The target is a DUF3575 domain-containing protein from Bacteroidaceae.

Target sequence: MTKDCKKKSIWARLIVIAVLACTASNAQAQLIAGRTNALLWGNLTPNFSLELVTSNRTSVMAGAFYSLDQNPLDCSIKGAEAQVRYWVSGRAMVQSFIGLGIQGMRYDATFSDTHHFGDAVGTGMVYGYVLPLGKRFNIEFSAGISLMWYREKRYEKGLPAPGDYNTTGHKVMPMGLGISCTYIFK

Starting minibinder sequence: HEYLEEYNKKVYIIYTRIARYIVRRVARRARSREDREILRKLRALVKLLPVAYKAFQFPQQSFINFFQ

Here is the predicted structure of the unmutated complex.
């Protein structure tokens, strides 16, 4: 029973990854790029994003991230983001960009003997710079800021979780902060 | 009090080793003017690893502050 459910979940994830890869291969944009953020990997958070050049000065990106259970902050997150980027130099994937984006995540964290289980969505702006390391490899430096709206179950460690969300709010958080490896497929 | 710093030092050491390995590999294979320019950029990036380490720590602090 449970083995079949686990097997289907693994195959479903692999299928999603394959569909994303096939979609990137079939995109009509001039340039398609894949990207991963090394800062997130250092926090045990695998991540991947795809970026499609949509015009001379613009691109769109979408990505996902998922933190592994034993990360150093005991803060499990998973989520997705999307961004529209404007390239200041006049040519996409060259030098600097300003991005406007959205992100959403589910989190489960324990801090100071308090459990936080909830989700958040937000919107923000990202600024970045691309350092080319050849024809197909770039290093991307990015940083940004977002306004996040969240809701969570907040309760003390050792007590049972509440049955319903008990805390909501908003906070300004960093967005898109990273040092990323970018590979241009075309 | 904080075991996070010990973890962060390990990540810094690993990433530094990876970065230096990549530089050595590229230096061995560098043959053209383009290859030498890439090598120069990589060496500059290795010099900025301490700045990257601070950038790596900033999201951690932001999450900690969020859950305060």
């Amino acid at each position: 029973m449970t083995k079949d459910c686990k097997k289907k979940s693994i195959w479903a994830r692999l299928i999603v990854i394959a569909v994303l890869a096939c979609t990137a291969s079939n995109a009509q944009a001039q340039l398609i790029a894949g990207r991963t953020n090394a800062l997130l990997w250092g926090n045990l958070t695998p991540n991947f994003s795809l970026e499609l050049v949509t015009s001379n000065r613009t691109s769109v990106m979408a990505g996902a991230f998922y933190s592994l259970d034993q990360n150093p902050l005991d803060c499990s997150i998973k989520g997705a983001e999307a961004q529209v980027r404007y390239w200041v130099s006049g040519r996409a994937m060259v030098q600097s960009f300003i991005g406007l984006g959205i992100q959403g995540m589910r989190y489960d964290a324990t801090f100071s003997d308090t459990h936080h289980f909830g989700d958040a969505v937000g919107t923000g702006m990202v600024y970045g710079y691309v350092l080319p390391l050849g024809k197909r490899f770039n290093i991307e430096f990015s940083a940004g800021i977002s306004l996040m709206w969240y809701r969570e179950k907040r309760y003390e460690k050792g007590l049972p979780a509440p049955g319903d969300y008990n805390t909501t709010g908003h906070k300004v958080m960093p967005m898109g902060l990273g040092i990323s490896c970018t590979y241009i497929f075309k | 009090h904080e075991y996070l710093e010990e973890y962060n030092k390990k990540v810094y050491i690993i990433y530094t080793r990876i970065a230096r390995y990549i530089v050595r590999r590229v230096a061995r294979r560098a043959r053209s003017r383009e290859d030498r320019e890439i090598l120069r950029k990589l060496r500059a990036l290795v010099k900025l690893l301490p700045v990257a380490y601070k950038a790596f720590q900033f999201p951690q602090q932001s999450f900690i502050n969020f859950f305060q």

The structures and binding outcomes described here are all computed predictions, with no experimental measurements behind them.

The first variant changed the binder's serine 62 to alanine and phenylalanine 63 to valine, and it was predicted to improve binding. Both positions lie in the second helix. Ala62 rested against the target's Pro174 as serine had, while Val63 kept the contact with target Leu73 and traded Ile77 for Cys75. Compact nonpolar side chains may suit this greasy surface, though neither change could be credited separately. Both were carried forward in the best design so far.

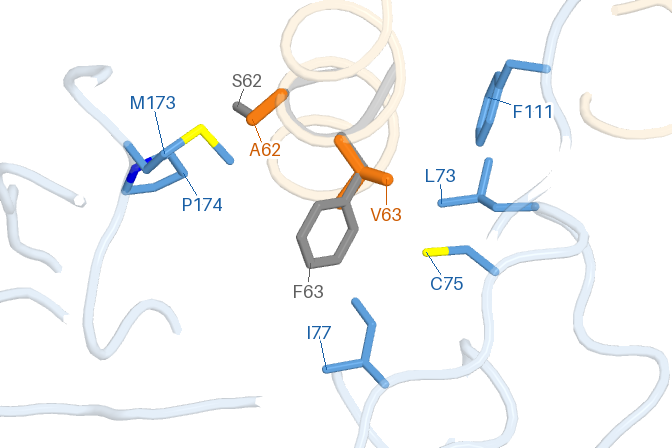
Serine 62 to alanine and phenylalanine 63 to valine, with old side chains in gray, new ones in orange, and target residues including Leu73, Cys75, Ile77 and Pro174 in blue. Only one of the repeated predictions is pictured each time, with dashes for its possible hydrogen bonds; some don't hold up in repeat predictions, and the text doesn't count them.

Changing tyrosine 7 to tryptophan, in the binder's first helix, was expected to leave affinity about the same. Either ring hydrogen-bonded to the backbone of target Gly42 and lay against Pro72. Tryptophan also reached target Leu44, and binder Val11 met Gly42, but the added contact brought no clear benefit. Tyr7 stayed.

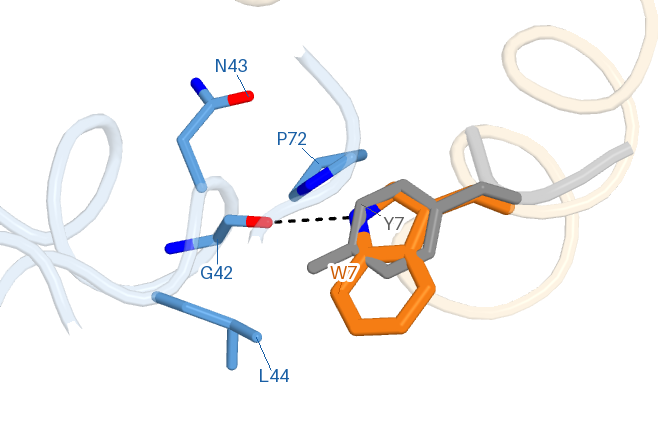
Tyrosine 7 to tryptophan, beside target Gly42, Leu44 and Pro72.

Next came leucine 4 to glutamine with alanine 55 to proline, a pair predicted to impair binding severely. In the first helix, Leu4 had covered the target's Pro72 and Leu73; in the second, Ala55 had only grazed target Leu39 and Leu177. The variant could not be placed reliably on the target and was dropped. Glutamine makes a nonpolar contact polar, and proline tends to disrupt helices, so either could have been responsible.

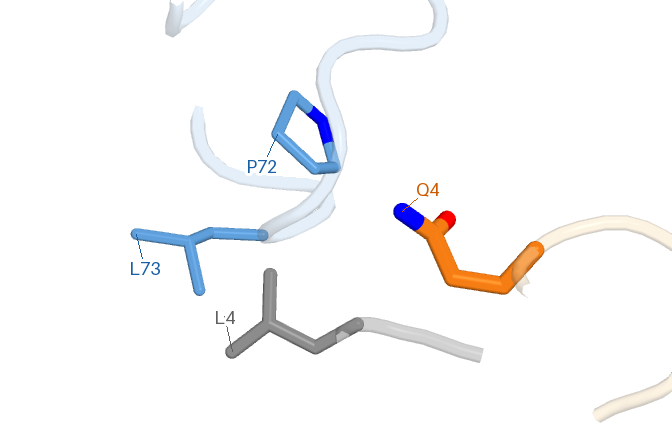
Leucine 4 to glutamine near target Pro72 and Leu73, with the variant overlaid on the earlier design's pose.

A variant combining leucine 42 to glycine and phenylalanine 67 to methionine was expected to reduce affinity sharply. Both sit in the second helix, where Leu42 had touched target Leu133 and Phe67 had nestled among target Cys75, Tyr107, Ala109, Phe111 and His116. No trustworthy complex emerged, and the pair was discarded. Glycine removes a side chain and loosens helices, while methionine lacks the flat ring that those aromatic neighbors may favor.

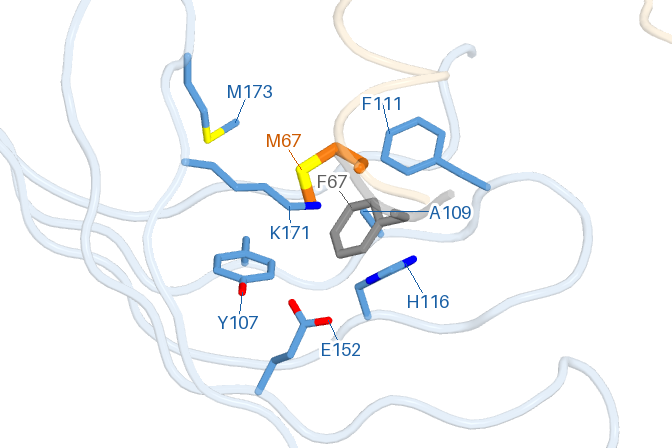
Phenylalanine 67 to methionine, with target Tyr107, Ala109, Phe111 and His116.

On its own, lysine 41 to asparagine was predicted to impair binding. From the second helix, Lys41 had lain along target Leu131 and Leu133 and hydrogen-bonded to the backbone of Pro132. Asparagine preserved that bond and the Leu131 contact but lost Leu133, and binder Leu45 slipped away from Leu131. Lysine's long hydrocarbon stem probably supplied useful packing here, and it was retained.

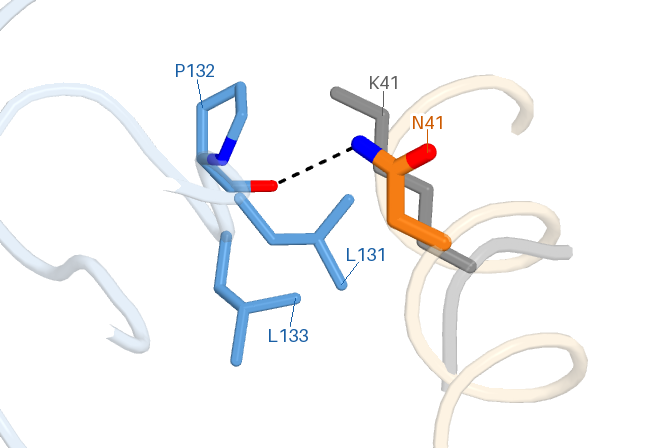
Lysine 41 to asparagine, next to target Leu131, Pro132 and Leu133.

Changing glutamine 60 to valine was expected to reduce affinity greatly. Gln60, in the second helix, had hydrogen-bonded to the target's Asn43 while pressing against both Asn43 and Leu73. The variant had no dependable bound arrangement, but valine is shorter and its side chain cannot form that bond, which suggests that reach and polarity mattered. The design kept Gln60.

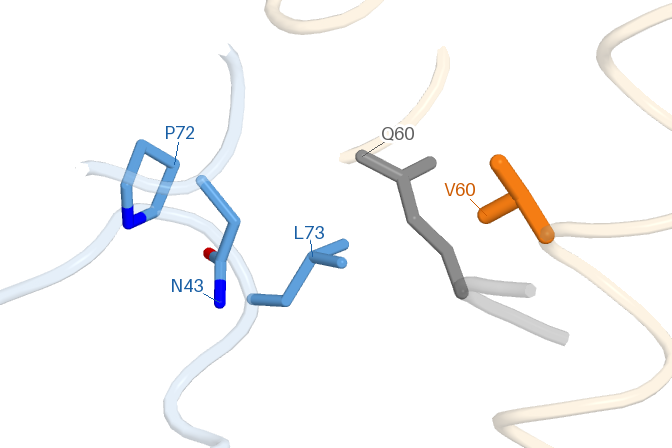
Glutamine 60 to valine, with target Asn43, Pro72 and Leu73.

Phenylalanine 58 to tyrosine and phenylalanine 66 to histidine, made together, were predicted to impair binding heavily. These second-helix rings had occupied largely nonpolar sites: Phe58 against target Pro174 and Leu177, and Phe66 against target Tyr107, Tyr150, Lys171 and Met173. Both replacements are aromatic but more polar, and may have been costlier to bury. With the binder's placement uncertain and the changes paired, neither could be singled out, and neither was kept.

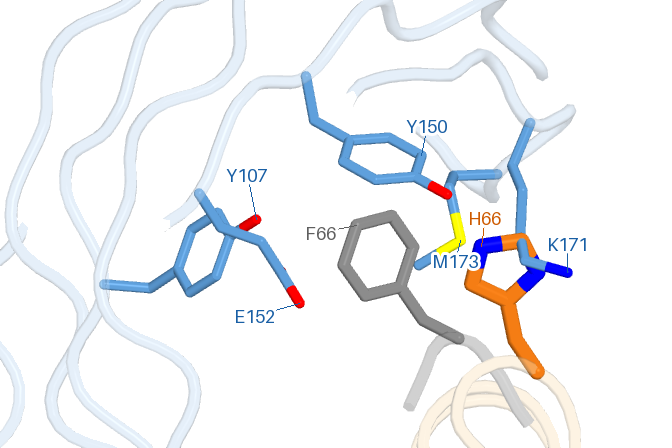
Phenylalanine 66 to histidine, overlaid on the earlier design's pose among target Tyr107, Tyr150, Lys171 and Met173.

Pairing alanine 52 to methionine with phenylalanine 66 to valine was expected to reduce affinity by a wide margin. Ala52, midway along the second helix, had just brushed target Leu39 and Ile179. Methionine might have crowded that spot, while valine might have left a gap beside target Tyr107 and Tyr150. There was no convincing bound structure to settle the matter, and the variant was set aside.

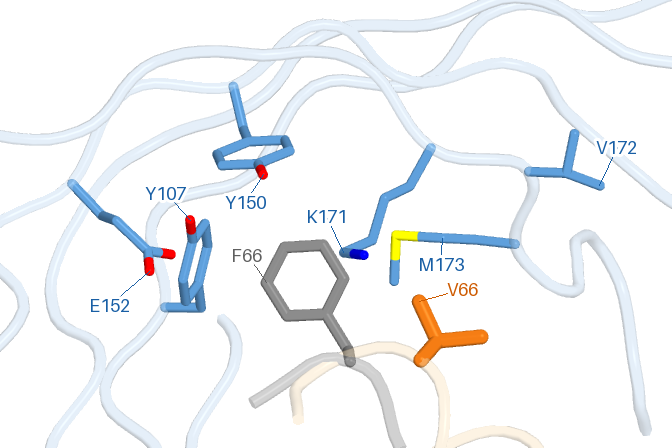
Phenylalanine 66 to valine, near target Tyr107, Tyr150, Lys171 and Met173.

The single change of leucine 45 to valine was predicted to impair binding strongly. Leu45 had extended from the second helix onto target Leu131 and Phe141, whereas valine only skimmed Leu131 and Ile139. Elsewhere, binder Phe66 gained a backbone hydrogen bond to target Lys171. Thinner packing may have contributed to the loss in this particular design, and Leu45 remained.

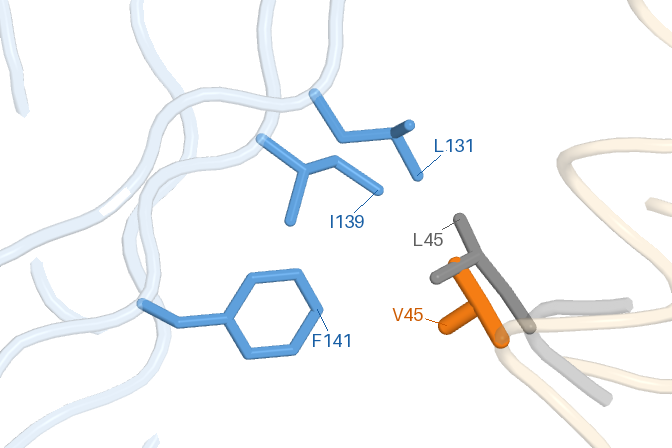
Leucine 45 to valine, facing target Leu131, Ile139 and Phe141.

With phenylalanine 56 to arginine and alanine 62 to valine, the next variant was expected to reduce affinity steeply. Phe56, in the second helix, had rested on target Leu39, Gly42 and Asn43, and Ala62 on target Pro174. Arginine puts a charge where a nonpolar ring had been, and valine adds branched bulk that helices accommodate less readily. Either might explain why no reliable binding mode appeared, and both were abandoned.

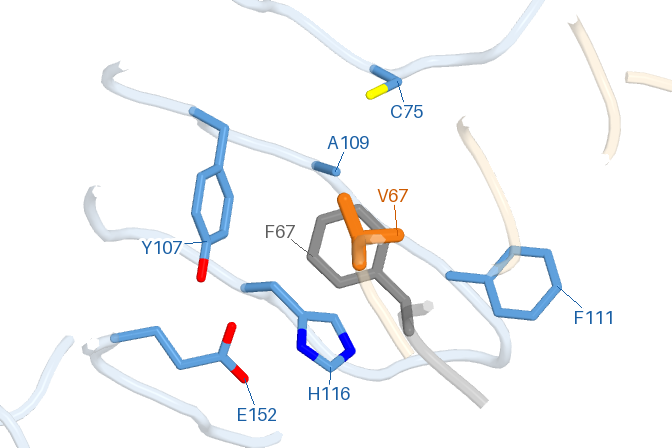
Phenylalanine 67 to valine, among target Cys75, Tyr107, Ala109, Phe111 and His116.



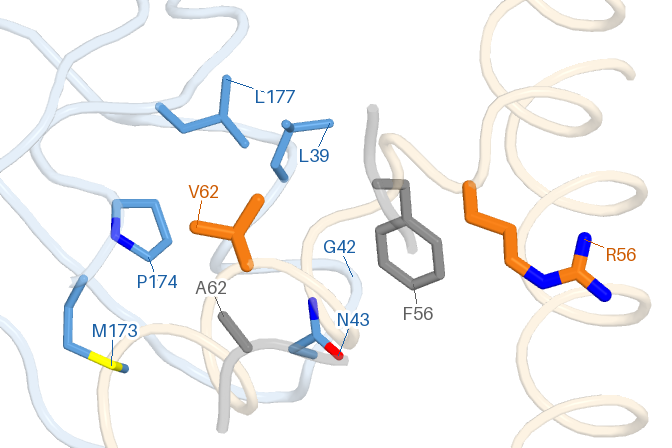
Phenylalanine 56 to arginine and alanine 62 to valine, overlaid on the earlier design's pose beside target Leu39, Gly42, Asn43 and Pro174.

Just before that pair, phenylalanine 67 to valine had been tried alone and was predicted to impair binding severely. Its position on the target was unresolved, but valine was probably too small to fill the site lined by target Tyr107, Phe111 and His116. Phe67 stayed.

Leucine 45 to tyrosine together with phenylalanine 67 to leucine was predicted to impair binding drastically. The new contacts could not be determined with confidence. Tyrosine may have been too bulky or polar beside target Leu131 and Phe141, and leucine may have been a poor substitute for the ring near target Tyr107 and Phe111. The best design so far was unchanged.

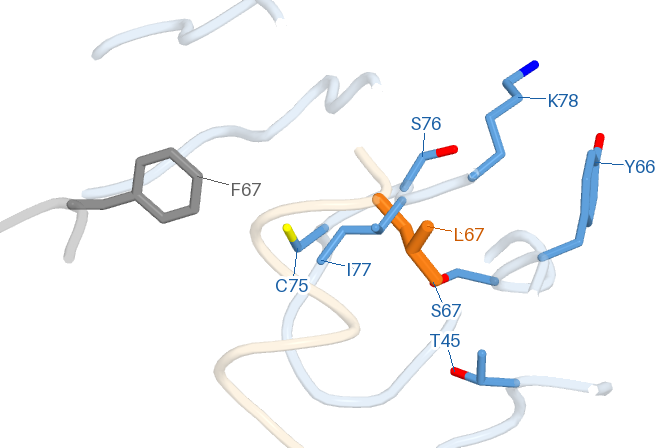
Phenylalanine 67 to leucine, overlaid on the earlier design's pose, with target residues including Cys75, Ser76, Ile77 and Lys78.

Changing proline 59 to glutamine was expected to enhance affinity. Pro59 had sat against the target's Leu177, and glutamine made only glancing contact there, so the contacts did not explain the gain. A plausible reason lies within the binder: glutamine restores the backbone hydrogen-bond donor that proline lacks, which could steady the second helix. Gln59 joined Ala62 and Val63 in the best design so far.

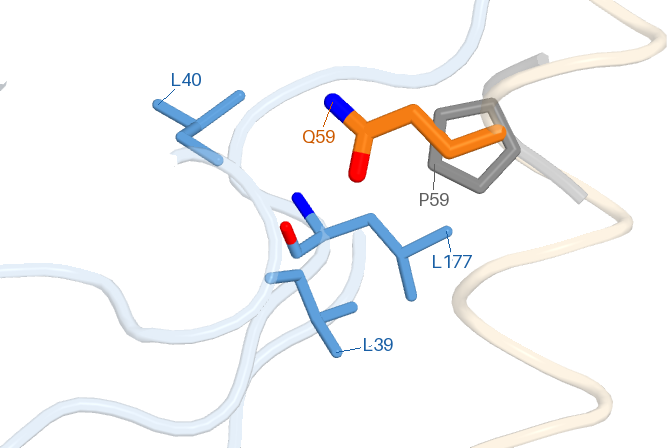
Proline 59 to glutamine, near target Leu39, Leu40 and Leu177.

On that new background, phenylalanine 66 to aspartate was predicted to impair binding greatly. The backbone hydrogen bond from position 66 to target Lys171 survived, but the packing against Tyr107, Tyr150, Lys171 and Met173 vanished. Binder Asn65 also lost its backbone bond to Lys171, while Gln59 gained a bond to the backbone of target Leu177. A small charged group apparently could not replace the broad nonpolar ring, so Phe66 was kept.

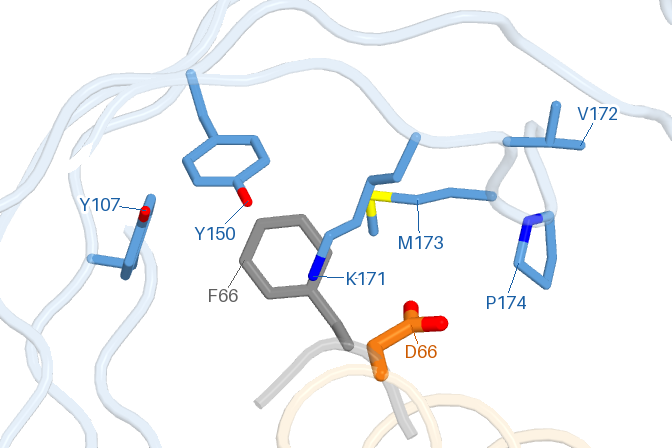
Phenylalanine 66 to aspartate, with target Tyr107, Tyr150, Lys171 and Met173.

Leucine 45 to valine then came up again, and this time affinity was expected to hold roughly steady. Leucine's close packing on target Leu131 and Phe141 faded to a light touch, while binder Ala55 settled against target Leu177. The background differed from the earlier attempt only by Gln59, so a steadier helix may have made the shorter side chain tolerable. With no clear gain, the change was not adopted.

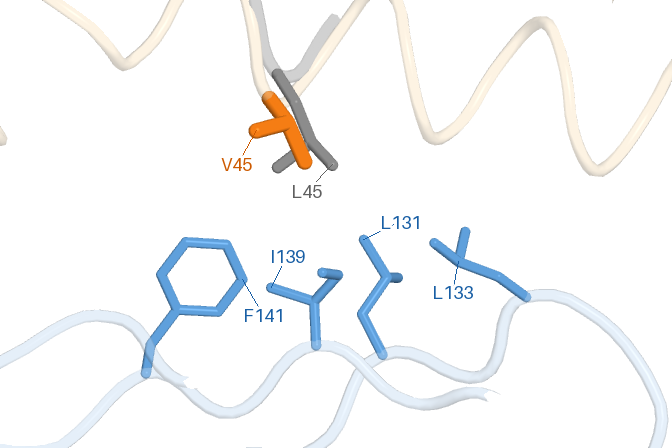
Leucine 45 to valine, beside target Leu131, Leu133, Ile139 and Phe141.

Isoleucine 38 to threonine plus lysine 41 to asparagine made little difference to predicted binding. Early in the second helix, Thr38 maintained isoleucine's contact with target Leu133 and added a hydrogen bond to the backbone of Gly134. Asn41 again lost Leu133. Binder Leu45 left target Leu131 and picked up Ile139 and Ile179, and binder Leu48 met target Phe141. These gains may have offset the asparagine, although Gln59 was also new since its earlier test. Neither change was carried forward.

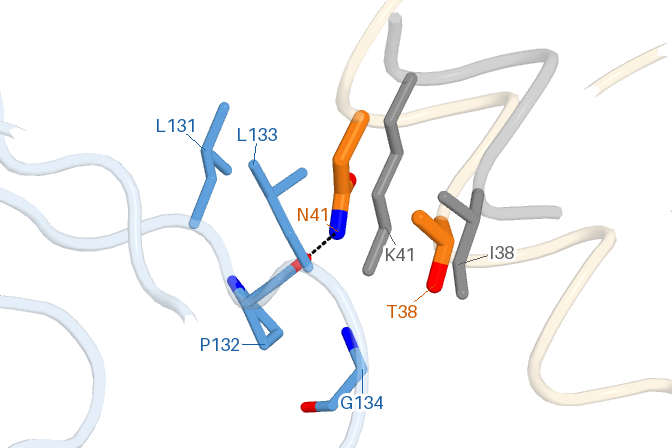
Isoleucine 38 to threonine and lysine 41 to asparagine, along target Leu131, Pro132, Leu133 and Gly134.

Tyrosine 7 to tryptophan, now tested alongside Gln59, was expected neither to enhance nor to reduce affinity appreciably. The ring again kept its interactions with target Gly42 and Pro72 and extended to Leu44. Binder Val11 touched Gly42, and binder Gln68 formed a backbone hydrogen bond to target Lys171. Tyrosine seemed already to provide what this site needed, and it stayed.

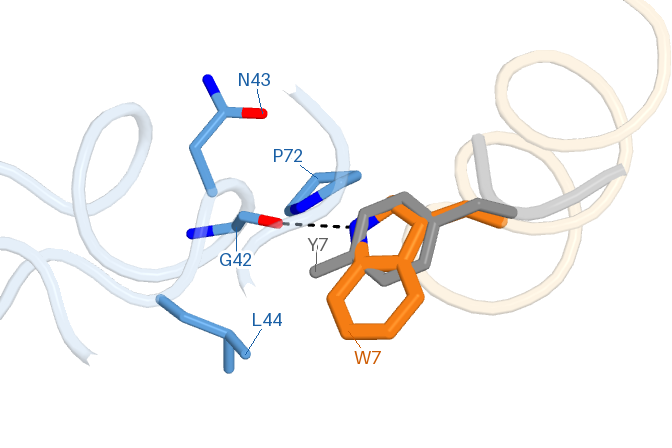
Tyrosine 7 to tryptophan, with target Gly42, Asn43, Leu44 and Pro72.

Changing lysine 47 to arginine left predicted binding essentially as it was. Neither side chain at this second-helix position made lasting contact with the target, and both are positively charged, so the interface probably saw little difference. Lys47 was retained.

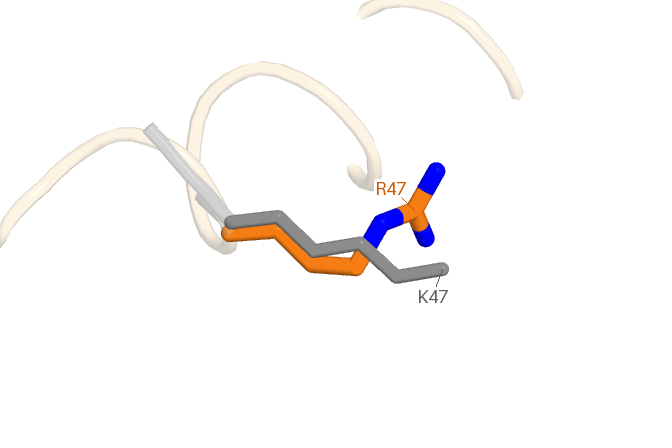
Lysine 47 to arginine, with no target residue close enough to be drawn.

The best design overall carried proline 59 to glutamine, serine 62 to alanine and phenylalanine 63 to valine. Together they were predicted to improve binding greatly over the start, and the interface was modelled with confidence.

Final sequence: HEYLEEYNKKVYIIYTRIARYIVRRVARRARSREDREILRKLRALVKLLPVAYKAFQFQQQAVINFFQ

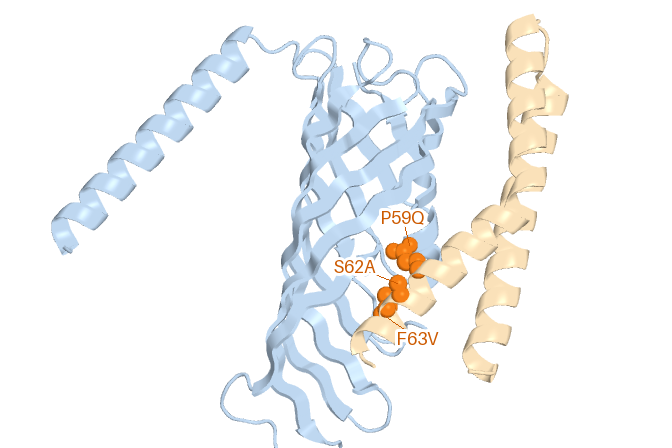
The whole final complex, with the target in pale blue, the binder in pale orange, and the changed side chains Gln59, Ala62 and Val63 as orange spheres.

For this target, the predictions favor broad nonpolar contact supported by well-placed hydrogen bonds. The clearest preferences are for large nonpolar rings at binder positions 66 and 67, with Phe66 against target Tyr107, Tyr150 and Met173, and Phe67 among Tyr107, Phe111 and His116. Position 60 appears to need a polar side chain long enough to bond to target Asn43. Around these, the predictions favor helix-friendly glutamine over proline at 59, and the compact pair Ala62 and Val63.

Binder Ile38, Lys41, Leu42 and Leu45 offer hydrocarbon surface to the target patch around Leu131, Leu133 and Phe141, where shortening 41 or 45 was tolerated only in some backgrounds. Position 7 accepts tyrosine or tryptophan, and the untested Tyr15 bonds to the backbone of target Ala38 and Gly42. Binder Leu4, Phe56 and Phe58 look worth preserving, though, like Leu42, they were changed only in pairs. The predictions argue against shrinking or charging the rings at 66 and 67, against removing the hydrogen bond at 60 and, more tentatively, against putting proline or glycine into the second helix.